# Nanobody substitutions against a cyanobacterial DUF4258 protein

The binder, a nanobody, covers a mostly helical surface of a DUF4258 domain-containing protein from Cyanophyceae. Nonpolar side chains lie among charged ones there, and the target's N-terminal segment runs along one edge.

Target sequence: MTQHLSDYQNRSIRLSKERLAHILEHPEMVELASQIAKVLQEPQVVRQSSSDRRVQLYYCYYEQSMVGAKWLCVVVKHLPDDALIITAYLTDKIKQGVDLWQNQ

Starting nanobody: QVQLQESGGGLVQPGGSLRLSCIASGRIDDDYYVGWFRQVPGKERTFVSGIFLENDKSYYVNSVKGRFTISRDRAKNTVYLQMNSLKPEDTAVYYCAALDLSTLDYYWGQGTQVTVSS

Predicted complex (target, then binder):
């Protein structure tokens, strides 16, 4: 079943079961699946991917995860009439790229 | 509220087989995803296999493809991991996890030890 989530600019972002299965290959994401919506709605940083300008990386920092304090990255591809989550994962660093948004 | 209990672990020689069970005390219906993960001491827990209960669509890490099969028994409220052609590198504590896709509540089992040695 595909879910529709909203991002910080009120865009509709799809999450398919296929992409969710990929995300859930990360055991820490079993516990953080509920946070994906929050990262989209209130990201601390949004960056454009340097390798694909249709891809935006949404980040929030989480102090308590299965693997300690990490950034949660939600990867979204924006198309002319669609937007979809490609993956989500925890990381130590936000990737370099063009800043599209920062929350102080 | 769901509690998960793994069983079926044990000691087996290389090439042997085991079937793990993940039995839920609460209802796990078609709105759930169930996954198997494994952990070697001192290392991170890693993905083995997962299944969507709505349509039984299943997924495997490459290293177990063709050797392991995930399945479910709706009547027994149980998810199985059939492990064939076991290798020493399959030695780990195996955990099941369930995620309610409607609420995003999650549950982990306590783990069962699988040891593959000659």

Numbering is sequential along each chain rather than by an antibody scheme. Every structure here is a prediction, and every effect rests on a computed interface score, with nothing measured.

At the start, the binder's CDR1 meets target L24, and CDR2 lies against target K17 and A21. CDR3 stretches from target Q3 to E31, A33 and S34, while framework residues cover target E25, P27, V30 and M66. Each mutant is made from the running best, initially the starting nanobody, and compared with it. Substitutions always refer to the binder.

## The CDR2 and CDR3 loops

K57H/Y59H/L101D is inferior by the score. In CDR2, H57 gives up a faint contact with target E18, while H59 stays on target A21 and adds a hydrogen bond to E25. In CDR3, D101 keeps the backbone bond to target Q3 and forms a salt bridge with K17. Binder W108, however, loses its hydrogen bond to target E31. Exposed polar pairs compete with water, which may be why the new ones bring no net gain.

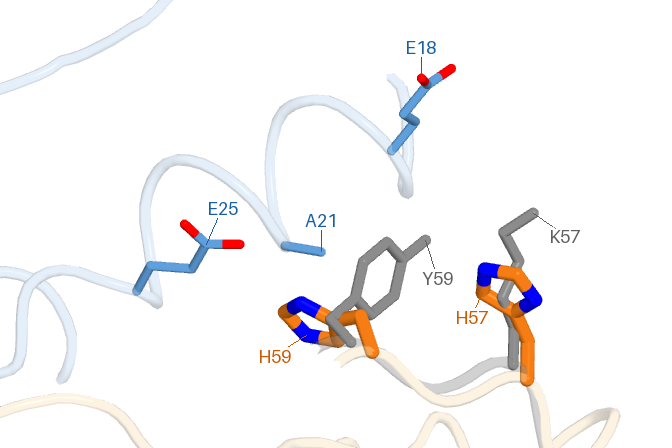
Y59H and K57H near target E18, A21 and E25, with old side chains in gray, new ones in orange and target residues in blue. Dashes in these pictures mark polar contacts in a single prediction; the discussion ignores those that don't recur across predictions.

With E54D/L99I/L101F, predicted binding is weaker. D54 preserves the salt bridge to target K17, and F101 spreads over target T2, Q3, L15, S16, K17 and L20. But the β-branched I99 hardly reaches target L24, on which leucine rested. The binder also shifts, trading several framework contacts and bringing its E44 close to the like-charged target E28. These costs may outweigh the ring's added contact.

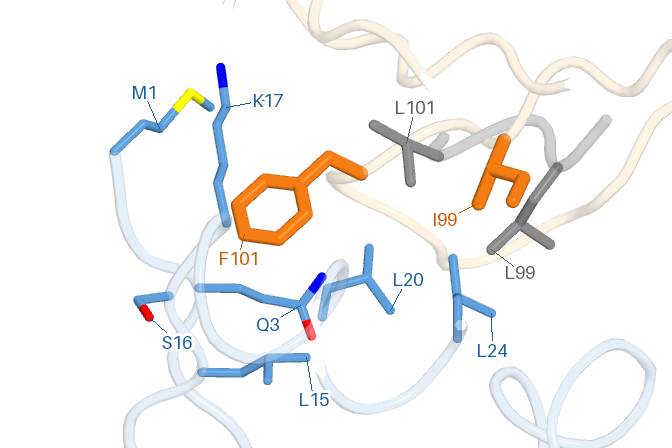
L101F and L99I with target Q3, L15, K17, L20 and L24.

## CDR1 and target L24

Y33V/F52R/L99M is predicted to be severely damaging, and the model cannot place the binder reliably. Y33 and L99 both lay against target L24, and F52 against K17 and A21. Shrinking one ring and putting a positive charge beside the target's lysine are both plausible causes.

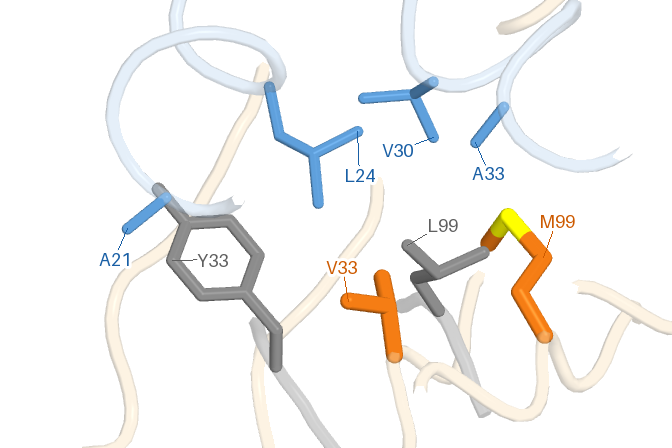
L99M and Y33V beside target A21, L24, V30 and A33.

Y33F alone is far inferior by the score, again leaving the binding position uncertain. Only a hydroxyl is removed from the CDR1 ring that touches target L24. That hydroxyl has no evident hydrogen bond to the target, so the contacts do not explain the loss.

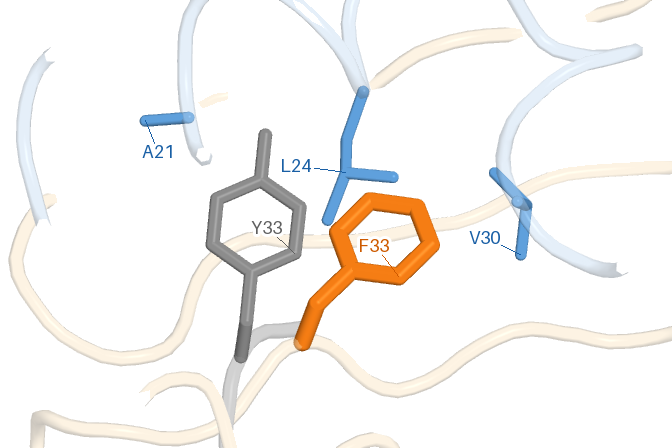
Y33F near target A21, L24 and V30.

## CDR2 at target K17 and A21

F52Y/E54D/Y106S is predicted to be advantageous and becomes the running best. Y52 retains phenylalanine's packing on target K17 and A21 and adds hydrogen bonds to their backbone. The shorter D54 still pairs with K17. In CDR3, S106 touches target V30, whereas tyrosine lay on E31. A ring that both packs and hydrogen-bonds is an attractive explanation, but the gain belongs to the three substitutions together.

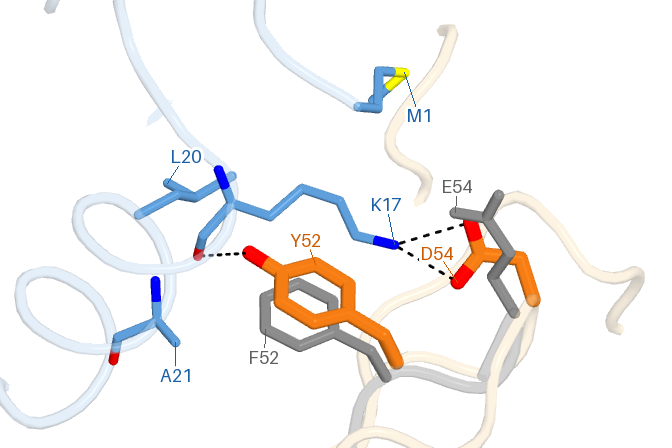
F52Y and E54D with target K17, L20 and A21.

Predicted binding weakens with Y52F/D54E/S58T. F52 still packs on target K17 and A21 but cannot hydrogen-bond to their backbone, and E54 keeps the salt bridge. Position 58 has no lasting target contact either way, though neighbouring Y59 loses its hydrogen bond and packing with target E18. Because S106 is retained, the result suggests that CDR2 contributed to the earlier gain, although S58T clouds the comparison.

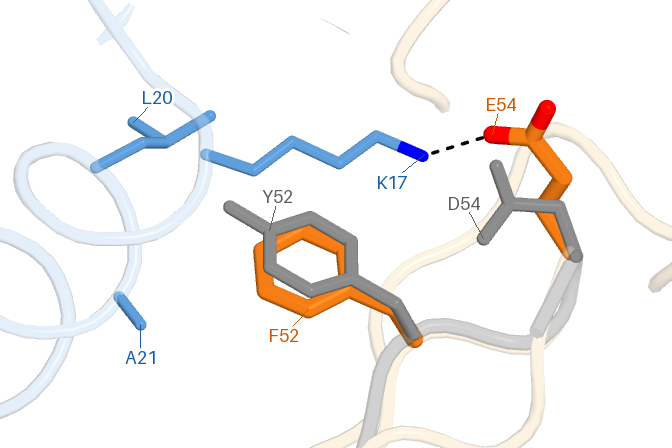
Y52F and D54E beside target K17, L20 and A21.

## CDR3 and the target's N-terminal edge

L101P is predicted to be tolerated, scoring about level, and is not carried forward. In the running best, L101 touches target M1; proline instead makes a backbone hydrogen bond to Q3. Binder L104 gains contacts with target L20, A33 and S34, while binder Y52, L99 and W108 each lose one. The leucine side chain appears to contribute little here.

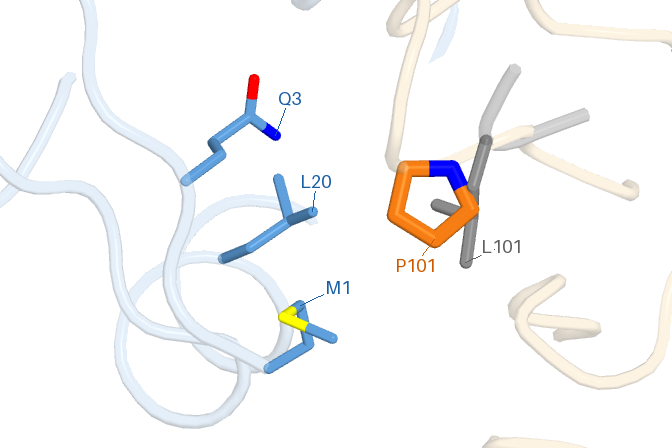
L101P near target M1, Q3 and L20.

L101Y is superior by the score and takes over as the running best. Where leucine touched target M1, tyrosine lies against Q3, S16, K17 and L20. Its main chain bonds to target Q3, and its side chain hydrogen-bonds to the backbone of Q3 and L15. Elsewhere, binder L104 gains target L15 and A33, and S106 bonds to the backbone of target V30, while the Y52 bond to target A21 and the L99 contact with target A33 lapse. This single substitution suggests a site suited to a broad ring, here with a polar tip that reaches exposed backbone.

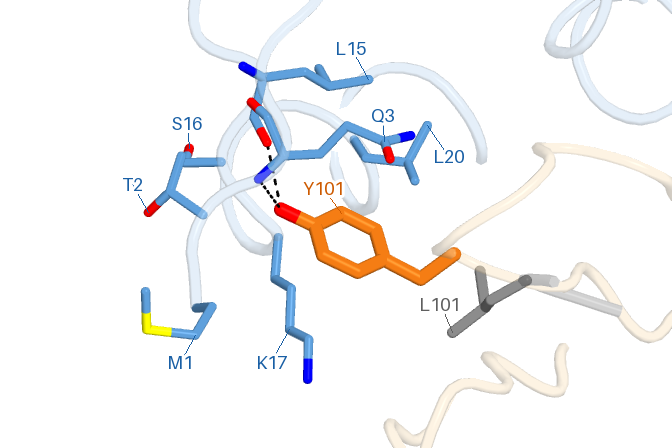
L101Y with target Q3, L15, S16, K17 and L20.

For Y59T/L104R/S106R, predicted binding is much weaker, and no dependable arrangement of the complex emerges. Y59 covered target A21, L104 sat against target L15, A33 and S34, and S106 fitted beside target V30. Two long, charged arginines probably suit these largely nonpolar contacts poorly, though the lost ring at 59 may also matter.

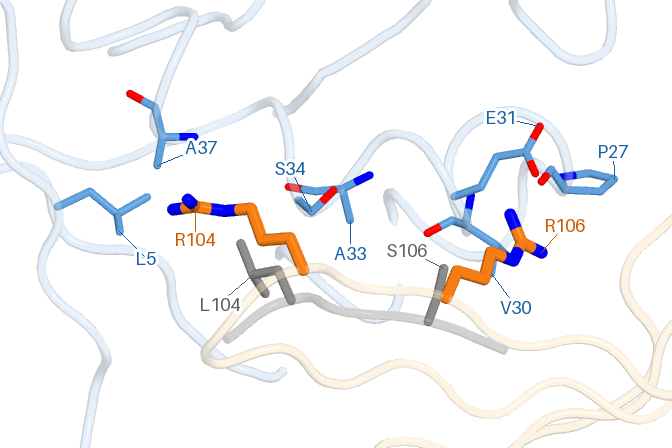
L104R and S106R, laid onto the earlier design's pose, near target V30, E31, A33 and S34.

Y52E/Y101L/S102H is predicted to be very damaging. E52 forms a salt bridge with target K17 but loses the backbone bond there and the packing on A21. L101 keeps only its main-chain bond to target Q3, H102 touches target M1, and binder L104 leaves target L15. A new charge pair seems a poor exchange for two tyrosines.

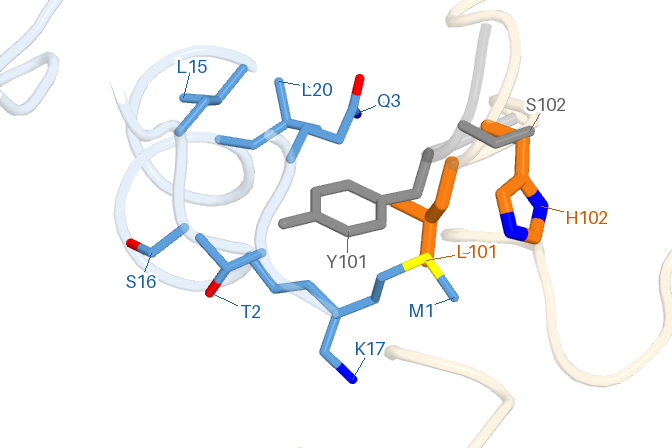
Y101L and S102H beside target M1, Q3, L15, K17 and L20.

Y101K scores as far inferior, with no trustworthy placement of the binder. The ring's packing and backbone hydrogen bonds are given up for a flexible, positively charged chain. Repulsion from nearby target K17 could add to the cost.

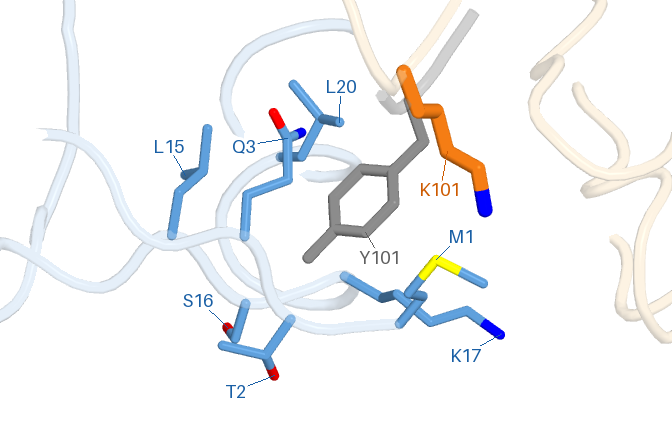
Y101K near target Q3, L15, K17 and L20.

## The loops around target L20 and L24

L99Y is predicted to be damaging. Tyrosine extends leucine's contact with target L24 to L20 and A33, and binder Y52 regains its bond to the backbone of target A21. However, binder Y101 loses its packing on target Q3 and its bonds to the backbone of Q3 and L15. Extra bulk at 99 apparently unsettles a more valuable part of the same loop.

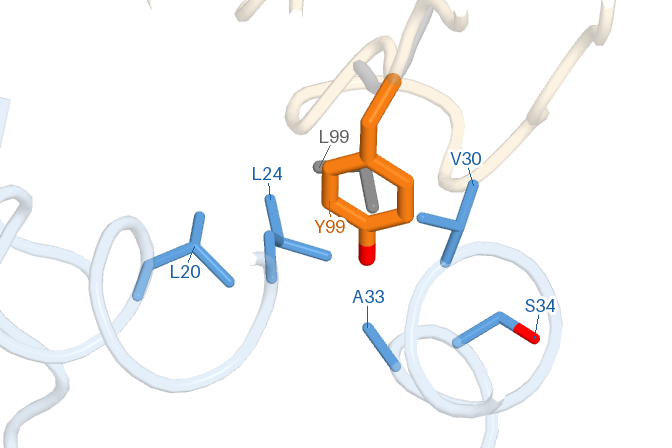
L99Y with target L20, L24, V30 and A33.

Y33H/Y52L/Y101R makes predicted binding much weaker, and the model settles on no convincing complex. Three tyrosines go at once: Y33 from target A21 and L24, Y52 from K17 and A21, and Y101 from the site between Q3 and L20. Arginine may share lysine's difficulty near target K17, but the effects cannot be separated.

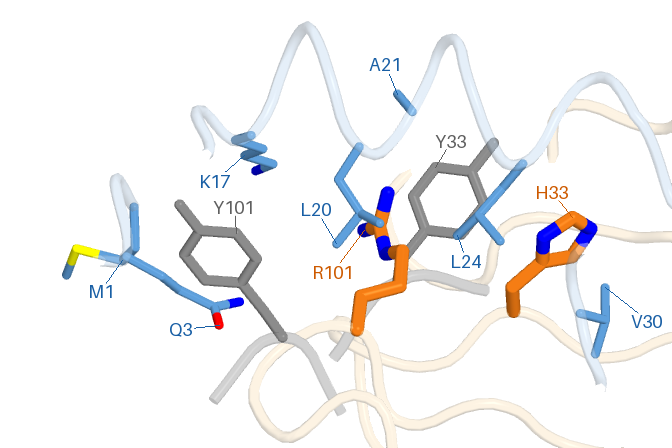
Y101R and Y33H near target Q3, K17, L20, A21 and L24.

By the score, Y101H is inferior. Histidine keeps the main-chain bond to target Q3 but packs only on K17, and the side-chain bonds to the target backbone disappear. Binder L104 also loses target L15. The smaller, more polar ring seems unable to fill the site.

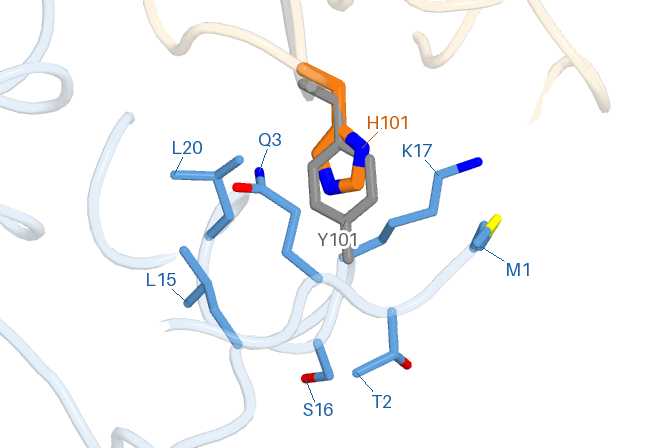
Y101H beside target Q3, L15, K17 and L20.

Y52F/Y101L/S106L is predicted to be strongly damaging. F52 moves off target K17 to lie on A21 and L24. L101 retains just the main-chain bond to target Q3 and packing on L20, and L106 trades target V30 for E31. Binder L99 gains target A33, but Y33 loses target A21, and R45 and W108 lose target P27. All three substitutions remove hydroxyls that bonded to target backbone, which may account for the drop.

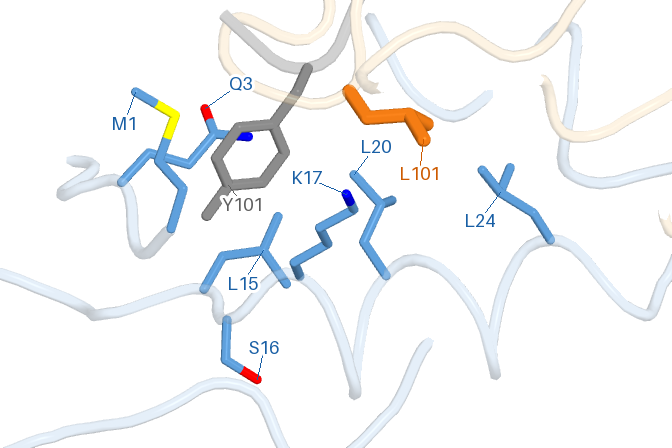
Y101L with target Q3, L15, K17, L20 and L24.

Y59N/L99W/S102R is far inferior by the score, and its binding geometry is unresolved. It removes the ring on target A21, puts a very large side chain against target L24, and adds a positive charge where serine only grazed target Q3. Crowding at 99 would be consistent with L99Y, but is not isolated here.

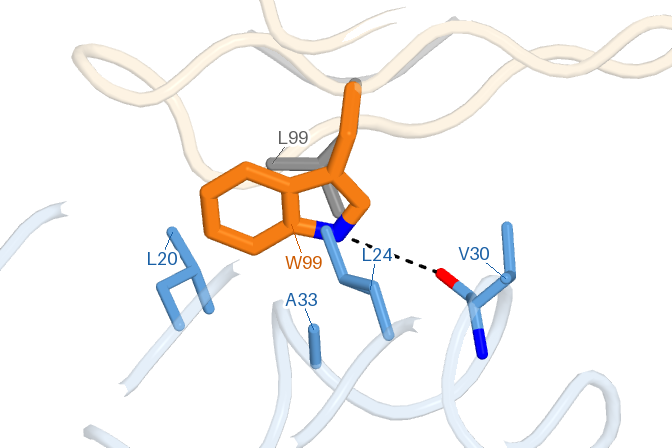
L99W near target L20, L24, V30 and A33.

Predicted binding falls sharply with Y33F/L99F/D105A. F33 still contacts target A21 and L24, F99 reaches target L20, L24 and A33, and A105 loses a marginal contact with target S34. Binder D31 gains a salt bridge to target K17 and Y101 gains target L15, but L104 comes away from target L15 and A33. Y33F was costly alone in the starting design, so it may be again, perhaps along with the bulk at 99.

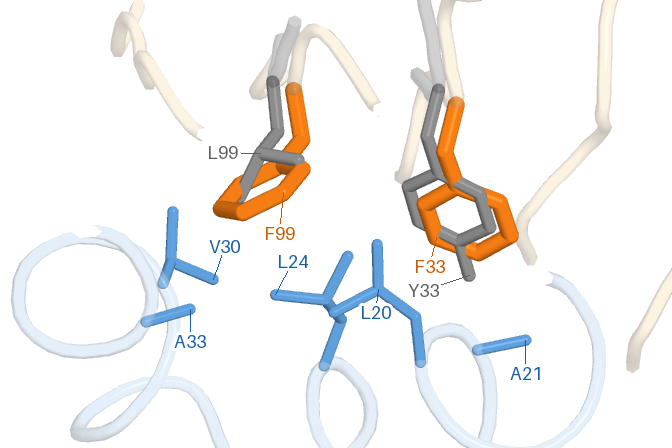
L99F and Y33F with target L20, A21, L24 and A33.

Y52W/Y101F/S102I is predicted to be tolerated, with essentially no change, so the running best stands. W52 still donates a hydrogen bond to the backbone of target K17 and packs on K17 and L20. F101 lacks tyrosine's side-chain bonds but covers target M1 to Q3, L15 to K17, and L20. The backbone of I102 bonds to target Q3, and binder D31 pairs with target K17. These contacts may compensate for the missing hydroxyl at 101.

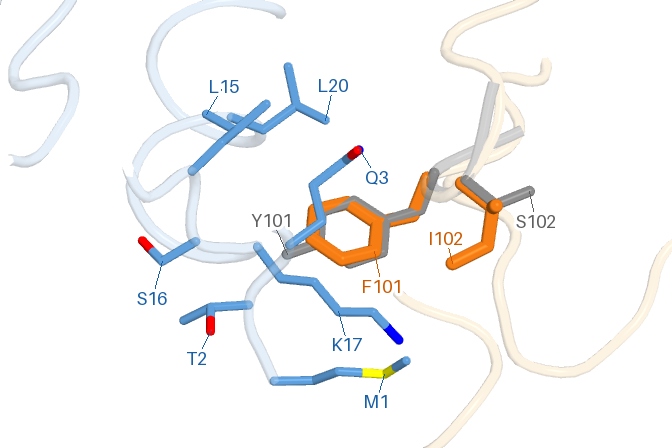
Y101F and S102I beside target M1, Q3, L15, K17 and L20.

## The whole interface

The overall best carries F52Y/E54D/L101Y/Y106S. It is far superior to the start by the score, and its interface is predicted with confidence.

Final nanobody: QVQLQESGGGLVQPGGSLRLSCIASGRIDDDYYVGWFRQVPGKERTFVSGIYLDNDKSYYVNSVKGRFTISRDRAKNTVYLQMNSLKPEDTAVYYCAALDYSTLDSYWGQGTQVTVSS

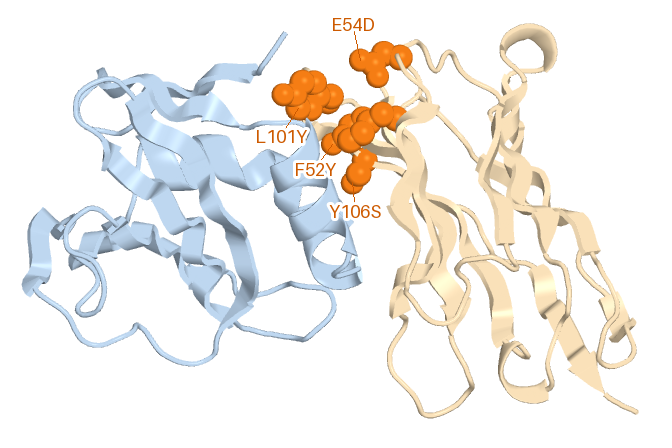
The final complex, with the target in pale blue, the binder in pale orange and side chains that differ from the start as orange spheres.

The predictions favor aromatic rings around target K17. Binder position 101 does best with tyrosine, which packs between target Q3 and L20 and bonds to the backbone, while phenylalanine can serve in some combinations. Position 52 appears to prefer a ring with a hydrogen-bond donor, tyrosine or possibly tryptophan. An acidic residue at 54 supplies the salt bridge to target K17.

Across the helical surface, the predictions favor keeping binder Y33 and L99 on target L24, Y59 on target A21, L104 on target L15, A33 and S34, and a small serine at 106 beside target V30. The evidence for 59, 104 and 106 comes only from combined substitutions. Framework F37, R45, F47 and W108, never varied, complete the cover over target E25, P27, V30 and M66.

The changes to avoid, on these predictions, are removing the hydroxyl of binder Y33, enlarging 99 to an aromatic, and putting a positive charge or histidine at 101. Extra salt bridges or wider packing are not enough to improve predicted binding when existing ring contacts and backbone hydrogen bonds are lost.